Biochemist: The target is an SCP2 domain-containing protein from Betaproteobacteria: MNAFPELPWFRAYAAALEKDADFRANCRWFRGRVAFRVDGQACTVAFDDGMVTGVEEGMQGAEYVLSAPRSCWDRLLHADITLLRLYRAGELDIRGRNTEIMKNWKALFWIAEGMKLVAGSGRKD
The starting binder is a nanobody, numbered sequentially along the chain: QVQLVESGGGLVQAEGSLRLSCLVSGDDFSMSLKGWYRQAPGKQREFVARIISGNAIRYADSVRGRFTISKDNSKKTLYLQMGSLQPEDTAVYYCRLVLSDDYWGQGTQVTVSS

Predicted starting complex, target first:
Amino acid sequence: MNAFPELPWFRAYAAALEKDADFRANCRWFRGRVAFRVDGQACTVAFDDGMVTGVEEGMQGAEYVLSAPRSCWDRLLHADITLLRLYRAGELDIRGRNTEIMKNWKALFWIAEGMKLVAGSGRKD
Amino acid sequence: QVQLVESGGGLVQAEGSLRLSCLVSGDDFSMSLKGWYRQAPGKQREFVARIISGNAIRYADSVRGRFTISKDNSKKTLYLQMGSLQPEDTAVYYCRLVLSDDYWGQGTQVTVSS
Repeated sequence: MNAFPELPWFRAYAAALEKDADFRANCRWFRGRVAFRVDGQACTVAFDDGMVTGVEEGMQGAEYVLSAPRSCWDRLLHADITLLRLYRAGELDIRGRNTEIMKNWKALFWIAEGMKLVAGSGRKD
Repeated sequence: QVQLVESGGGLVQAEGSLRLSCLVSGDDFSMSLKGWYRQAPGKQREFVARIISGNAIRYADSVRGRFTISKDNSKKTLYLQMGSLQPEDTAVYYCRLVLSDDYWGQGTQVTVSS
């Protein structure tokens, strides 16, 4: 049903993000295209003023690319681990203009951690 | 450095309620994975609940429906509301905060008498 990393999964993710108060508070001004690259497969989510404006297959001109093997993404989705831990360990890579990544780190954190919203509200456990 | 201070533990009769608090000082509270764990005498520390946002919460099966985790970002405080307490809930309860590293509080004792 919600098969990560397929397009329907990312559409559910976008819907969950828009309803999340922490995301709204921390990403209100964020504008950009963020690609989620899972091995050789990618989906891109577009944001304008913290609102999702598009969800598409592929890289789609993304300014920020989060890349990792499937197993690393599974840990982010389901385990007690953060984007920062995976990035520092060299398991997840973040590409983009360095100044924009630093400026928008809080938004990128919540964009990645928001994936946990689709993995479940604890009720799926 | 990050410091975590738990409070709210104590002695309560079965079916009673307690509210635990964890005050976080230091680094970014809002940008962390937050949770409660517990350790009963002679047992390994076990997961109780965790939260990243109000819509991303998980509970251990043994506490689901009885315990509620919540947070207040402005007060940098993590909460655990414990209801319908049973003697099996007796343990030291620990607050955990995950950033790039793990941070643990010193724990607060909860004792449930029958």
Where do they meet?

Structural biologist: On a mostly helical surface, where the target's Trp105, Phe109 and Trp110 lie among acidic Asp20, Asp22 and Asp80 and basic Arg85, Arg88 and Lys106. All three CDRs and some framework residues take part. Structures and outcomes here are computed, not measured. Each round is compared with the parent, the best design so far.

Biochemist: What does leucine in place of Ile52, in CDR2, do?

Structural biologist: It is predicted to be harmless, with no real gain. Both isomers lie against target Trp110, Glu113 and Lys116. The parent stays.

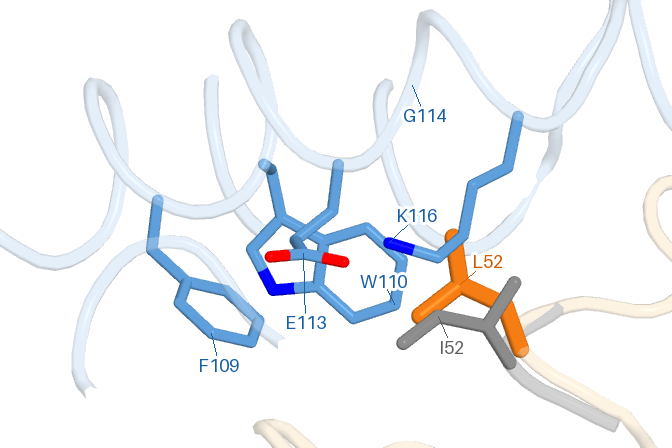
Leucine in place of Ile52 near target Trp110, Glu113 and Lys116, with the old side chain gray, the new orange and target residues blue. The close-ups each come from a single predicted structure, whose polar contacts are dashed; the text counts only contacts that most of the models share.

Biochemist: And leucine in place of Ala56, in the same loop?

Structural biologist: That is predicted to strengthen binding. Alanine only grazes target Leu117, while leucine rests against both Leu117 and Lys116, probably burying more nonpolar surface. This becomes the parent.

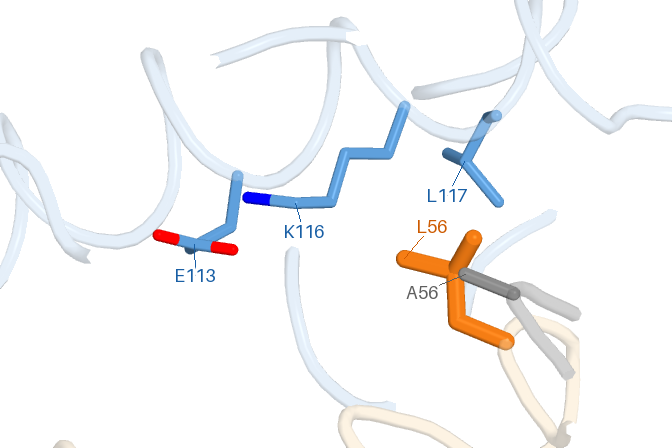
Leucine in place of Ala56, beside target Lys116 and Leu117.

Biochemist: With Leu56 present, what about leucine in place of Ile52?

Structural biologist: The predicted effect is negative. Position 52 keeps target Trp110 but trades Lys116 for Glu113, and binder Ser30 and Asn55 lose hydrogen bonds to target Trp110 and Lys19. Those losses may explain it. We keep isoleucine.

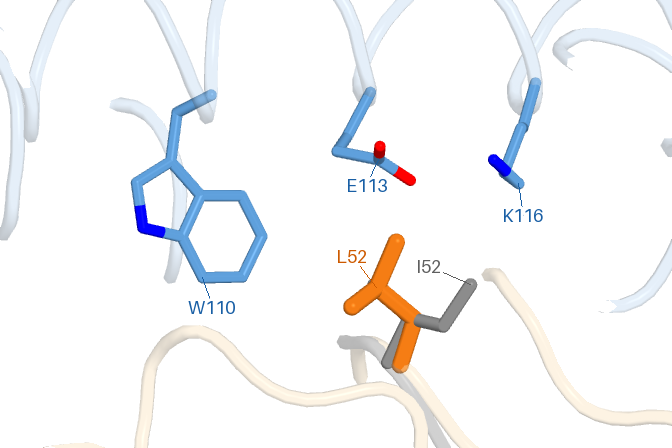
Leucine in place of Ile52, with target Trp110, Glu113 and Lys116.

Biochemist: How does serine in place of Asn55, also in CDR2, fare?

Structural biologist: The modelled interaction gets weaker. Asparagine hydrogen-bonds to target Asp20 and the Lys19 backbone; the shorter serine holds only Asp20.

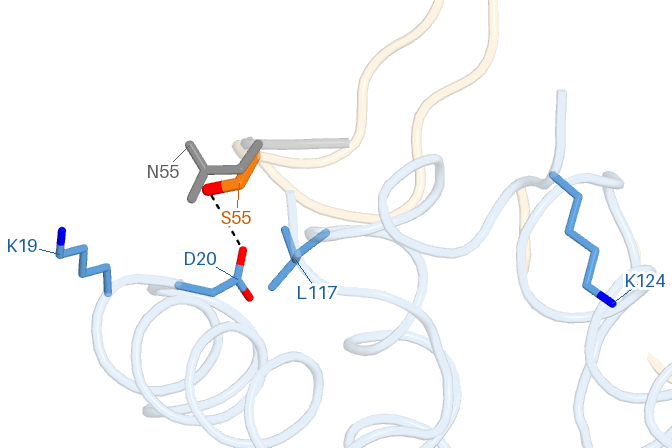
Serine in place of Asn55, near target Lys19 and Asp20.

Biochemist: And glutamine in place of Asn55?

Structural biologist: It is predicted to weaken binding too. The longer amide keeps the target's Lys19 backbone but loses Asp20. Asparagine's length seems to suit this spot, so it stays.

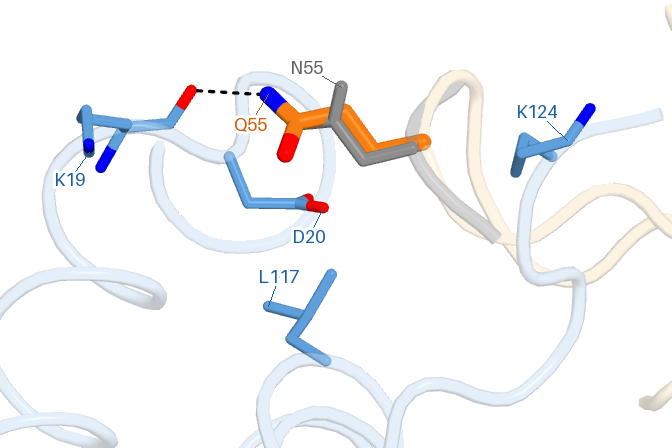
Glutamine in place of Asn55, near target Lys19 and Asp20.

Biochemist: In CDR3, what about glutamate in place of Asp102?

Structural biologist: That is predicted to stabilize the complex. Either acid forms a salt bridge with target Arg85, but the pose shifts. In CDR1, Asp28 now contacts target Lys106, and Ser30 and Met31 meet target Asn26, while Met31 leaves target Phe109. The extra methylene may let the binder settle differently without breaking the bridge. This is the new parent.

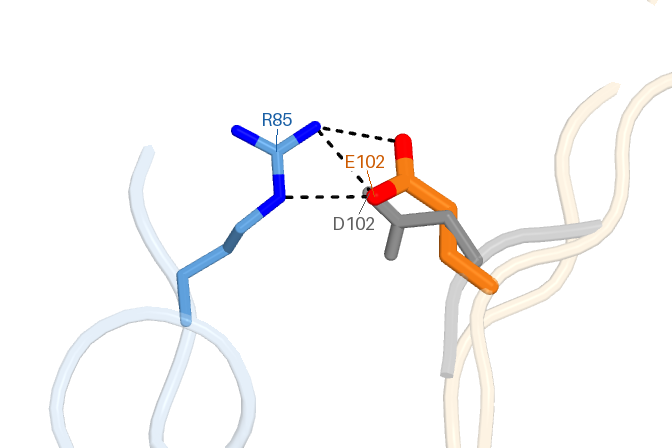
Glutamate in place of Asp102 beside target Arg85, with the old binder laid onto the new pose.

Biochemist: What does methionine in place of Leu33, in CDR1, do?

Structural biologist: Predicted binding is essentially unchanged. Both hydrophobic side chains lean on target Phe109, and leucine stays.

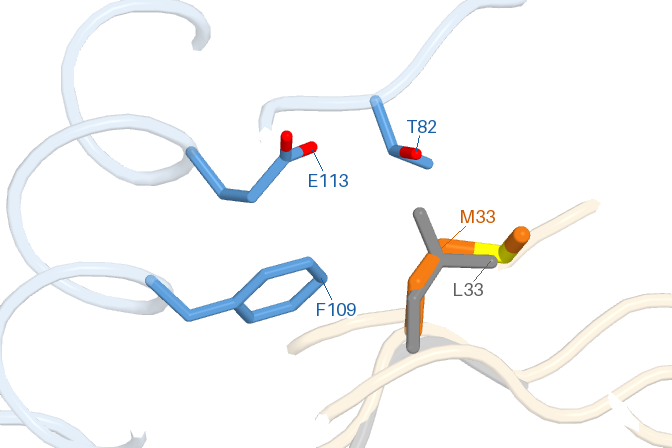
Methionine in place of Leu33, near target Phe109.

Biochemist: And aspartate in place of Ile52?

Structural biologist: It is predicted to destabilize the complex severely. Position 52 gives up target Trp110 and Glu113 for a salt bridge with target Arg123, and the pose moves. A carboxylate is probably a poor neighbour for an indole ring and another acid.

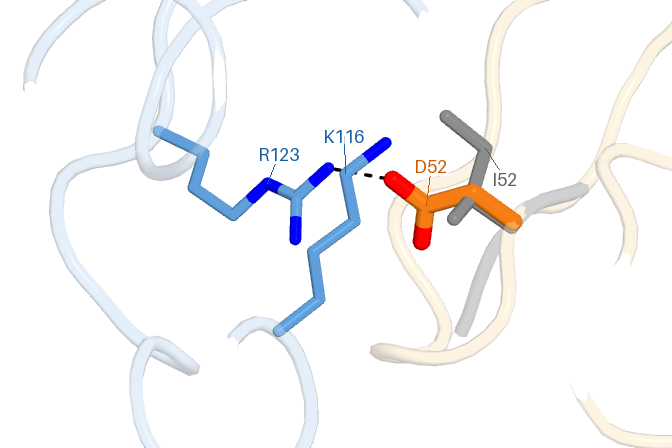
Aspartate in place of Ile52 with target Lys116 and Arg123, the old binder laid onto the new pose.

Biochemist: What about aspartate in place of Ser30, in CDR1?

Structural biologist: The predicted effect is negative. Serine's hydrogen bonds to target Asn26 give way to a salt bridge with target Lys106 and a backbone bond to target Trp110. The pose shifts and binder Asp28 loses its own bridge to Lys106, so the new acid seems merely to displace it.

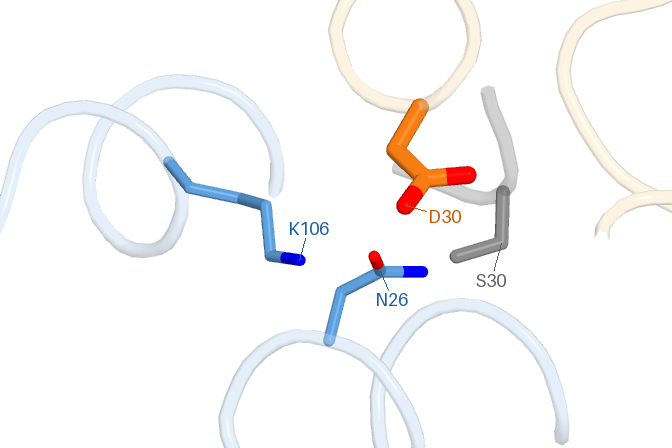
Aspartate in place of Ser30, with target Asn26 and Lys106.

Biochemist: And glycine in place of Leu33?

Structural biologist: The modelled interaction gets weaker. Without a side chain, the position hardly reaches target Phe109. Since methionine is tolerated, hydrophobic bulk is probably what matters.

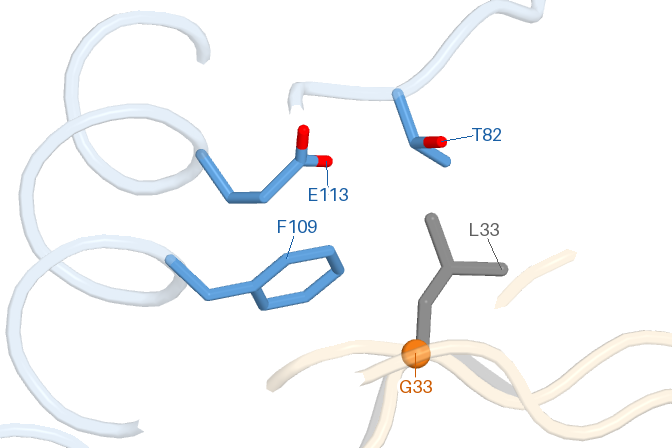
Glycine in place of Leu33, near target Phe109.

Biochemist: How does threonine in place of Ser100, in CDR3, fare?

Structural biologist: It is predicted to be harmless. The backbone hydrogen bond to target Arg88 persists, and new contacts with target Trp105 and Lys106 bring no clear benefit. Serine stays.

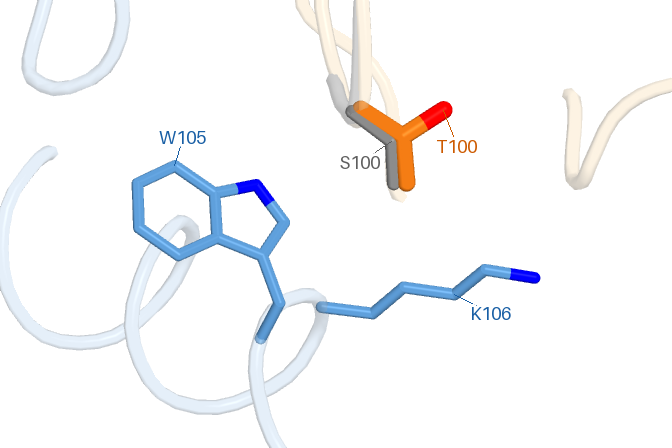
Threonine in place of Ser100, beside target Trp105 and Lys106.

Biochemist: Next door, glutamate in place of Asp101?

Structural biologist: The predicted effect is neutral. Either acid pairs with target Arg88, so length seems unimportant here. The parent is unchanged.

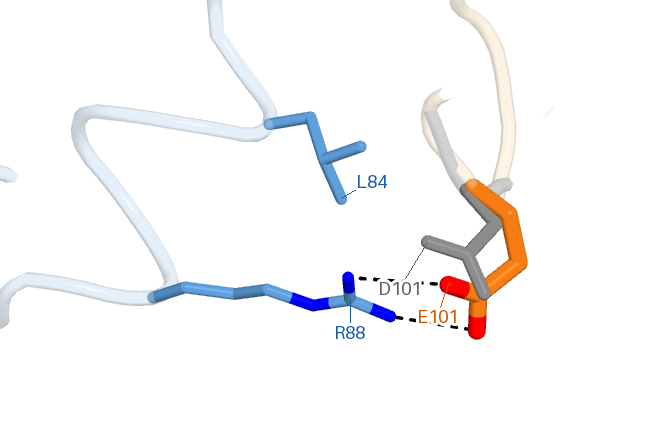
Glutamate in place of Asp101, near target Leu84 and Arg88.

Biochemist: What about glutamine in place of Glu102?

Structural biologist: That is predicted to be harmful. Glutamine is similar in size but uncharged; it loses the bridge to target Arg85 and finds no steady partner. The pose shifts, and binder Ser30 lets go of target Asn26. Charge appears to matter as well as reach.

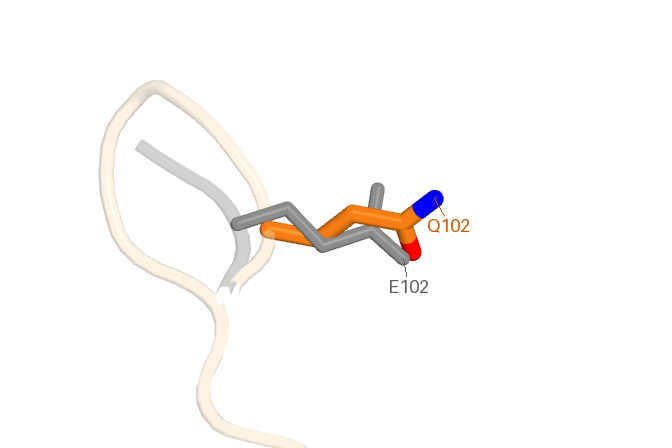
Glutamine in place of Glu102 with the old binder laid onto the new pose, and no target residue close enough to draw.

Biochemist: On this parent, what does serine in place of Asn55 do?

Structural biologist: It is predicted to weaken binding greatly. Both residues hydrogen-bond to target Asp20, so the local contacts don't explain it. Farther off, binder Asp28 loses a contact with target Lys106, and Ser30 its bonds to target Asn26.

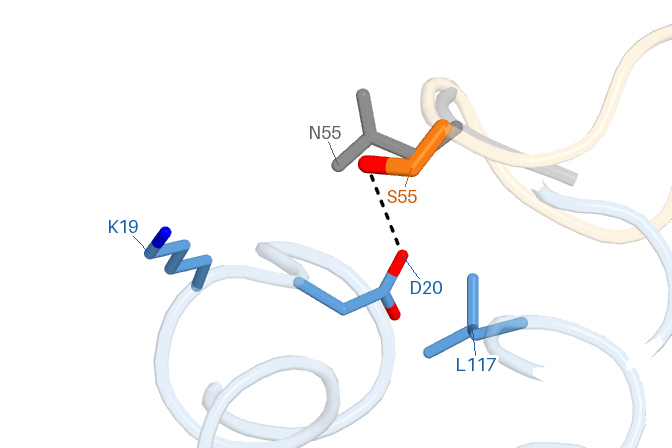
Serine in place of Asn55, with target Lys19, Asp20 and Leu117.

Biochemist: And aspartate in place of Ser53, in CDR2?

Structural biologist: The modelled interaction gets much weaker. Serine hydrogen-bonds to target Asp20 and nestles against target Asp22 and Trp110. Aspartate loses that bond and brings a negative charge close to Asp22, which probably repels it.

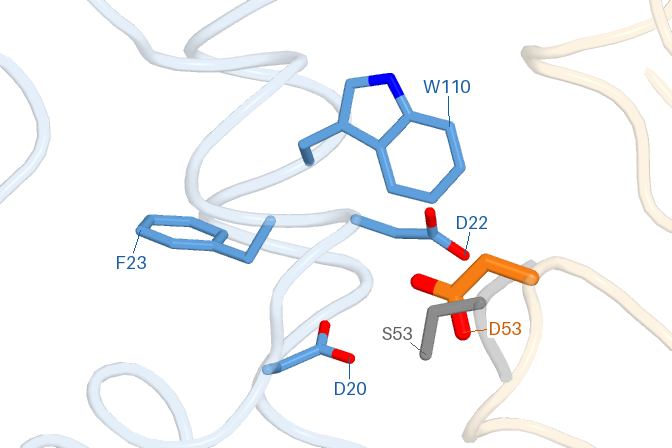
Aspartate in place of Ser53, near target Asp20, Asp22 and Trp110.

Biochemist: What about tyrosine in place of Ile52?

Structural biologist: It is predicted to be harmless, but no better. Tyrosine keeps target Trp110 and Glu113, adds Phe109, and hydrogen-bonds to the Trp110 backbone. Binder Met31 loses its hold on Trp110, perhaps cancelling the gain. Isoleucine stays.

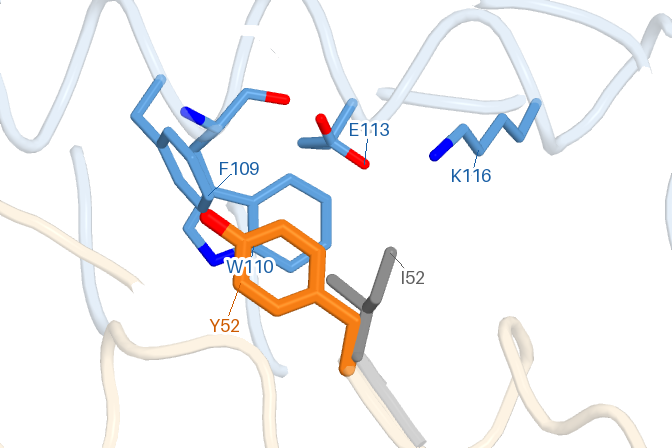
Tyrosine in place of Ile52, beside target Phe109, Trp110 and Glu113.

Biochemist: And lysine in place of Ser53?

Structural biologist: The predicted effect is strongly negative. Lysine forms salt bridges with target Asp20 and Asp22, but the pose shifts and binder Asp28 loses its bridge to target Lys106. Both charges fare badly at 53, which suggests that the site prefers a small, neutral residue.

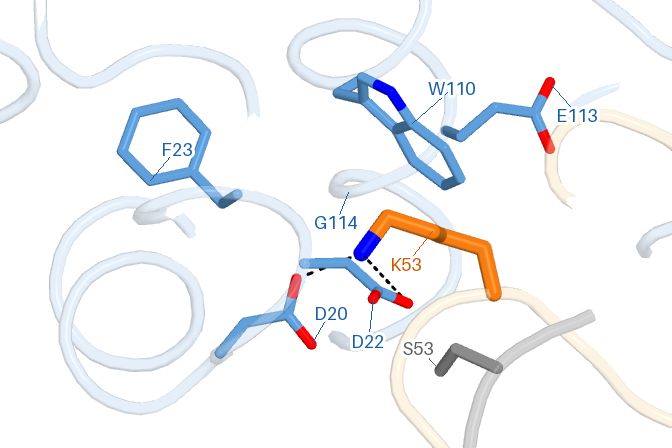
Lysine in place of Ser53 near target Asp20, Asp22 and Trp110, with the old binder laid onto the new pose.

Biochemist: With Leu56 and Glu102 both present, what does leucine in place of Ile52 do?

Structural biologist: Here it is predicted to be helpful, and it joins the parent. Both isomers touch target Trp110 and Glu113, and binder Met31 even loses some packing with Trp110, so the contacts don't explain the gain. The same edit has been neutral, harmful and helpful in the predictions, so its value seems to depend on the rest of the binder.

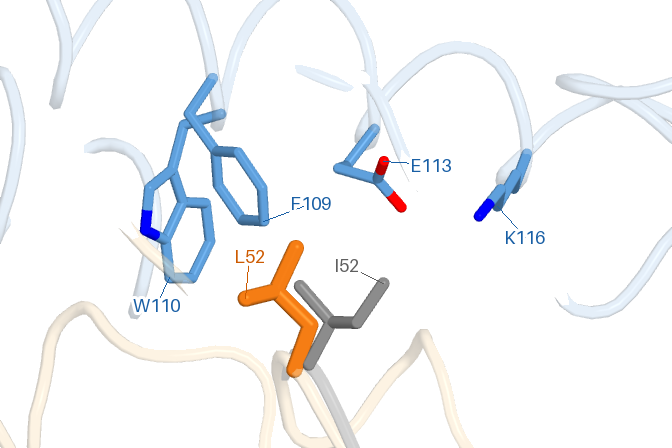
Leucine in place of Ile52, with target Phe109, Trp110 and Glu113.

Biochemist: And tryptophan in place of Val98, in CDR3?

Structural biologist: It is predicted to destabilize the complex markedly. Valine sits among target Thr82, Leu84 and Phe109, whereas tryptophan only brushes Thr82. The ring is probably too large for that space, and valine stays.

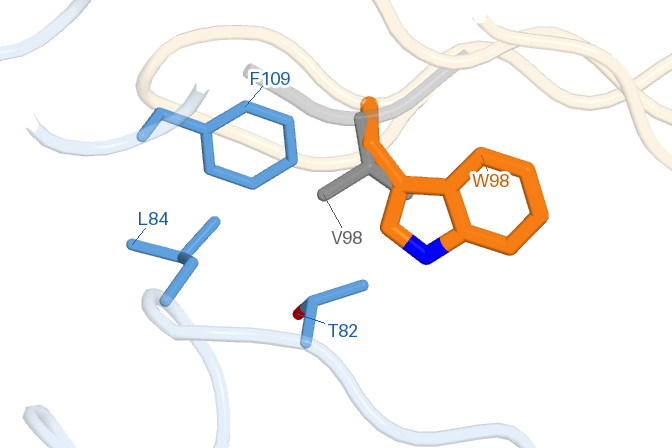
Tryptophan in place of Val98, with target Thr82, Leu84 and Phe109.

Biochemist: Which design is best overall?

Structural biologist: The one carrying Leu52, Leu56 and Glu102. It is predicted to bind far more strongly than the start, with a confidently modelled interface. Its sequence is: QVQLVESGGGLVQAEGSLRLSCLVSGDDFSMSLKGWYRQAPGKQREFVARILSGNLIRYADSVRGRFTISKDNSKKTLYLQMGSLQPEDTAVYYCRLVLSDEYWGQGTQVTVSS

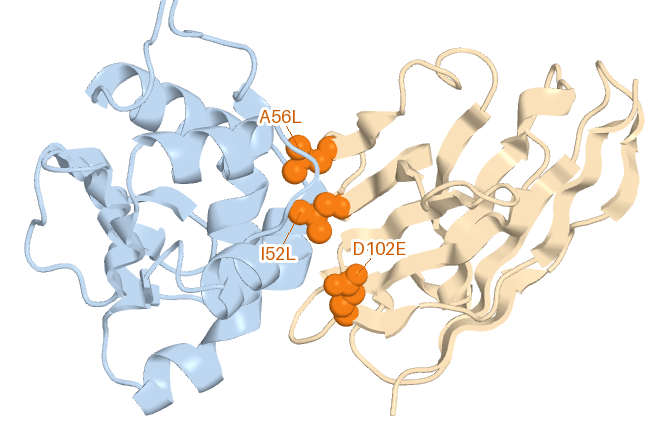
The final complex, with the target pale blue, the binder pale orange and side chains that differ from the start as orange spheres.

Biochemist: So what does this target want from a binder?

Structural biologist: The predictions favor moderately sized hydrophobic side chains: leucine at 56 against target Lys116 and Leu117, leucine or methionine at 33 against target Phe109, and valine at 98 beside target Leu84. Position 52, against target Trp110, takes isoleucine, leucine or tyrosine, with leucine best in the final context.

They also favor acids facing the target's arginines: glutamate at 102 for Arg85, and either acid at 101 for Arg88. Neutral hydrogen bonders suit the polar edge, with Ser53 and Asn55 at target Asp20 and Ser30 at target Asn26. Binder Asp28, Arg50 and Lys71 bridge to target Lys106, Asp80 and Asp22, though no edit tests them directly.

The predictions argue against acids at 30 and 52, either charge at 53, glycine at 33, tryptophan at 98, serine or glutamine at 55, and losing the charge at 102. A new salt bridge is not enough when it costs the binder its other contacts.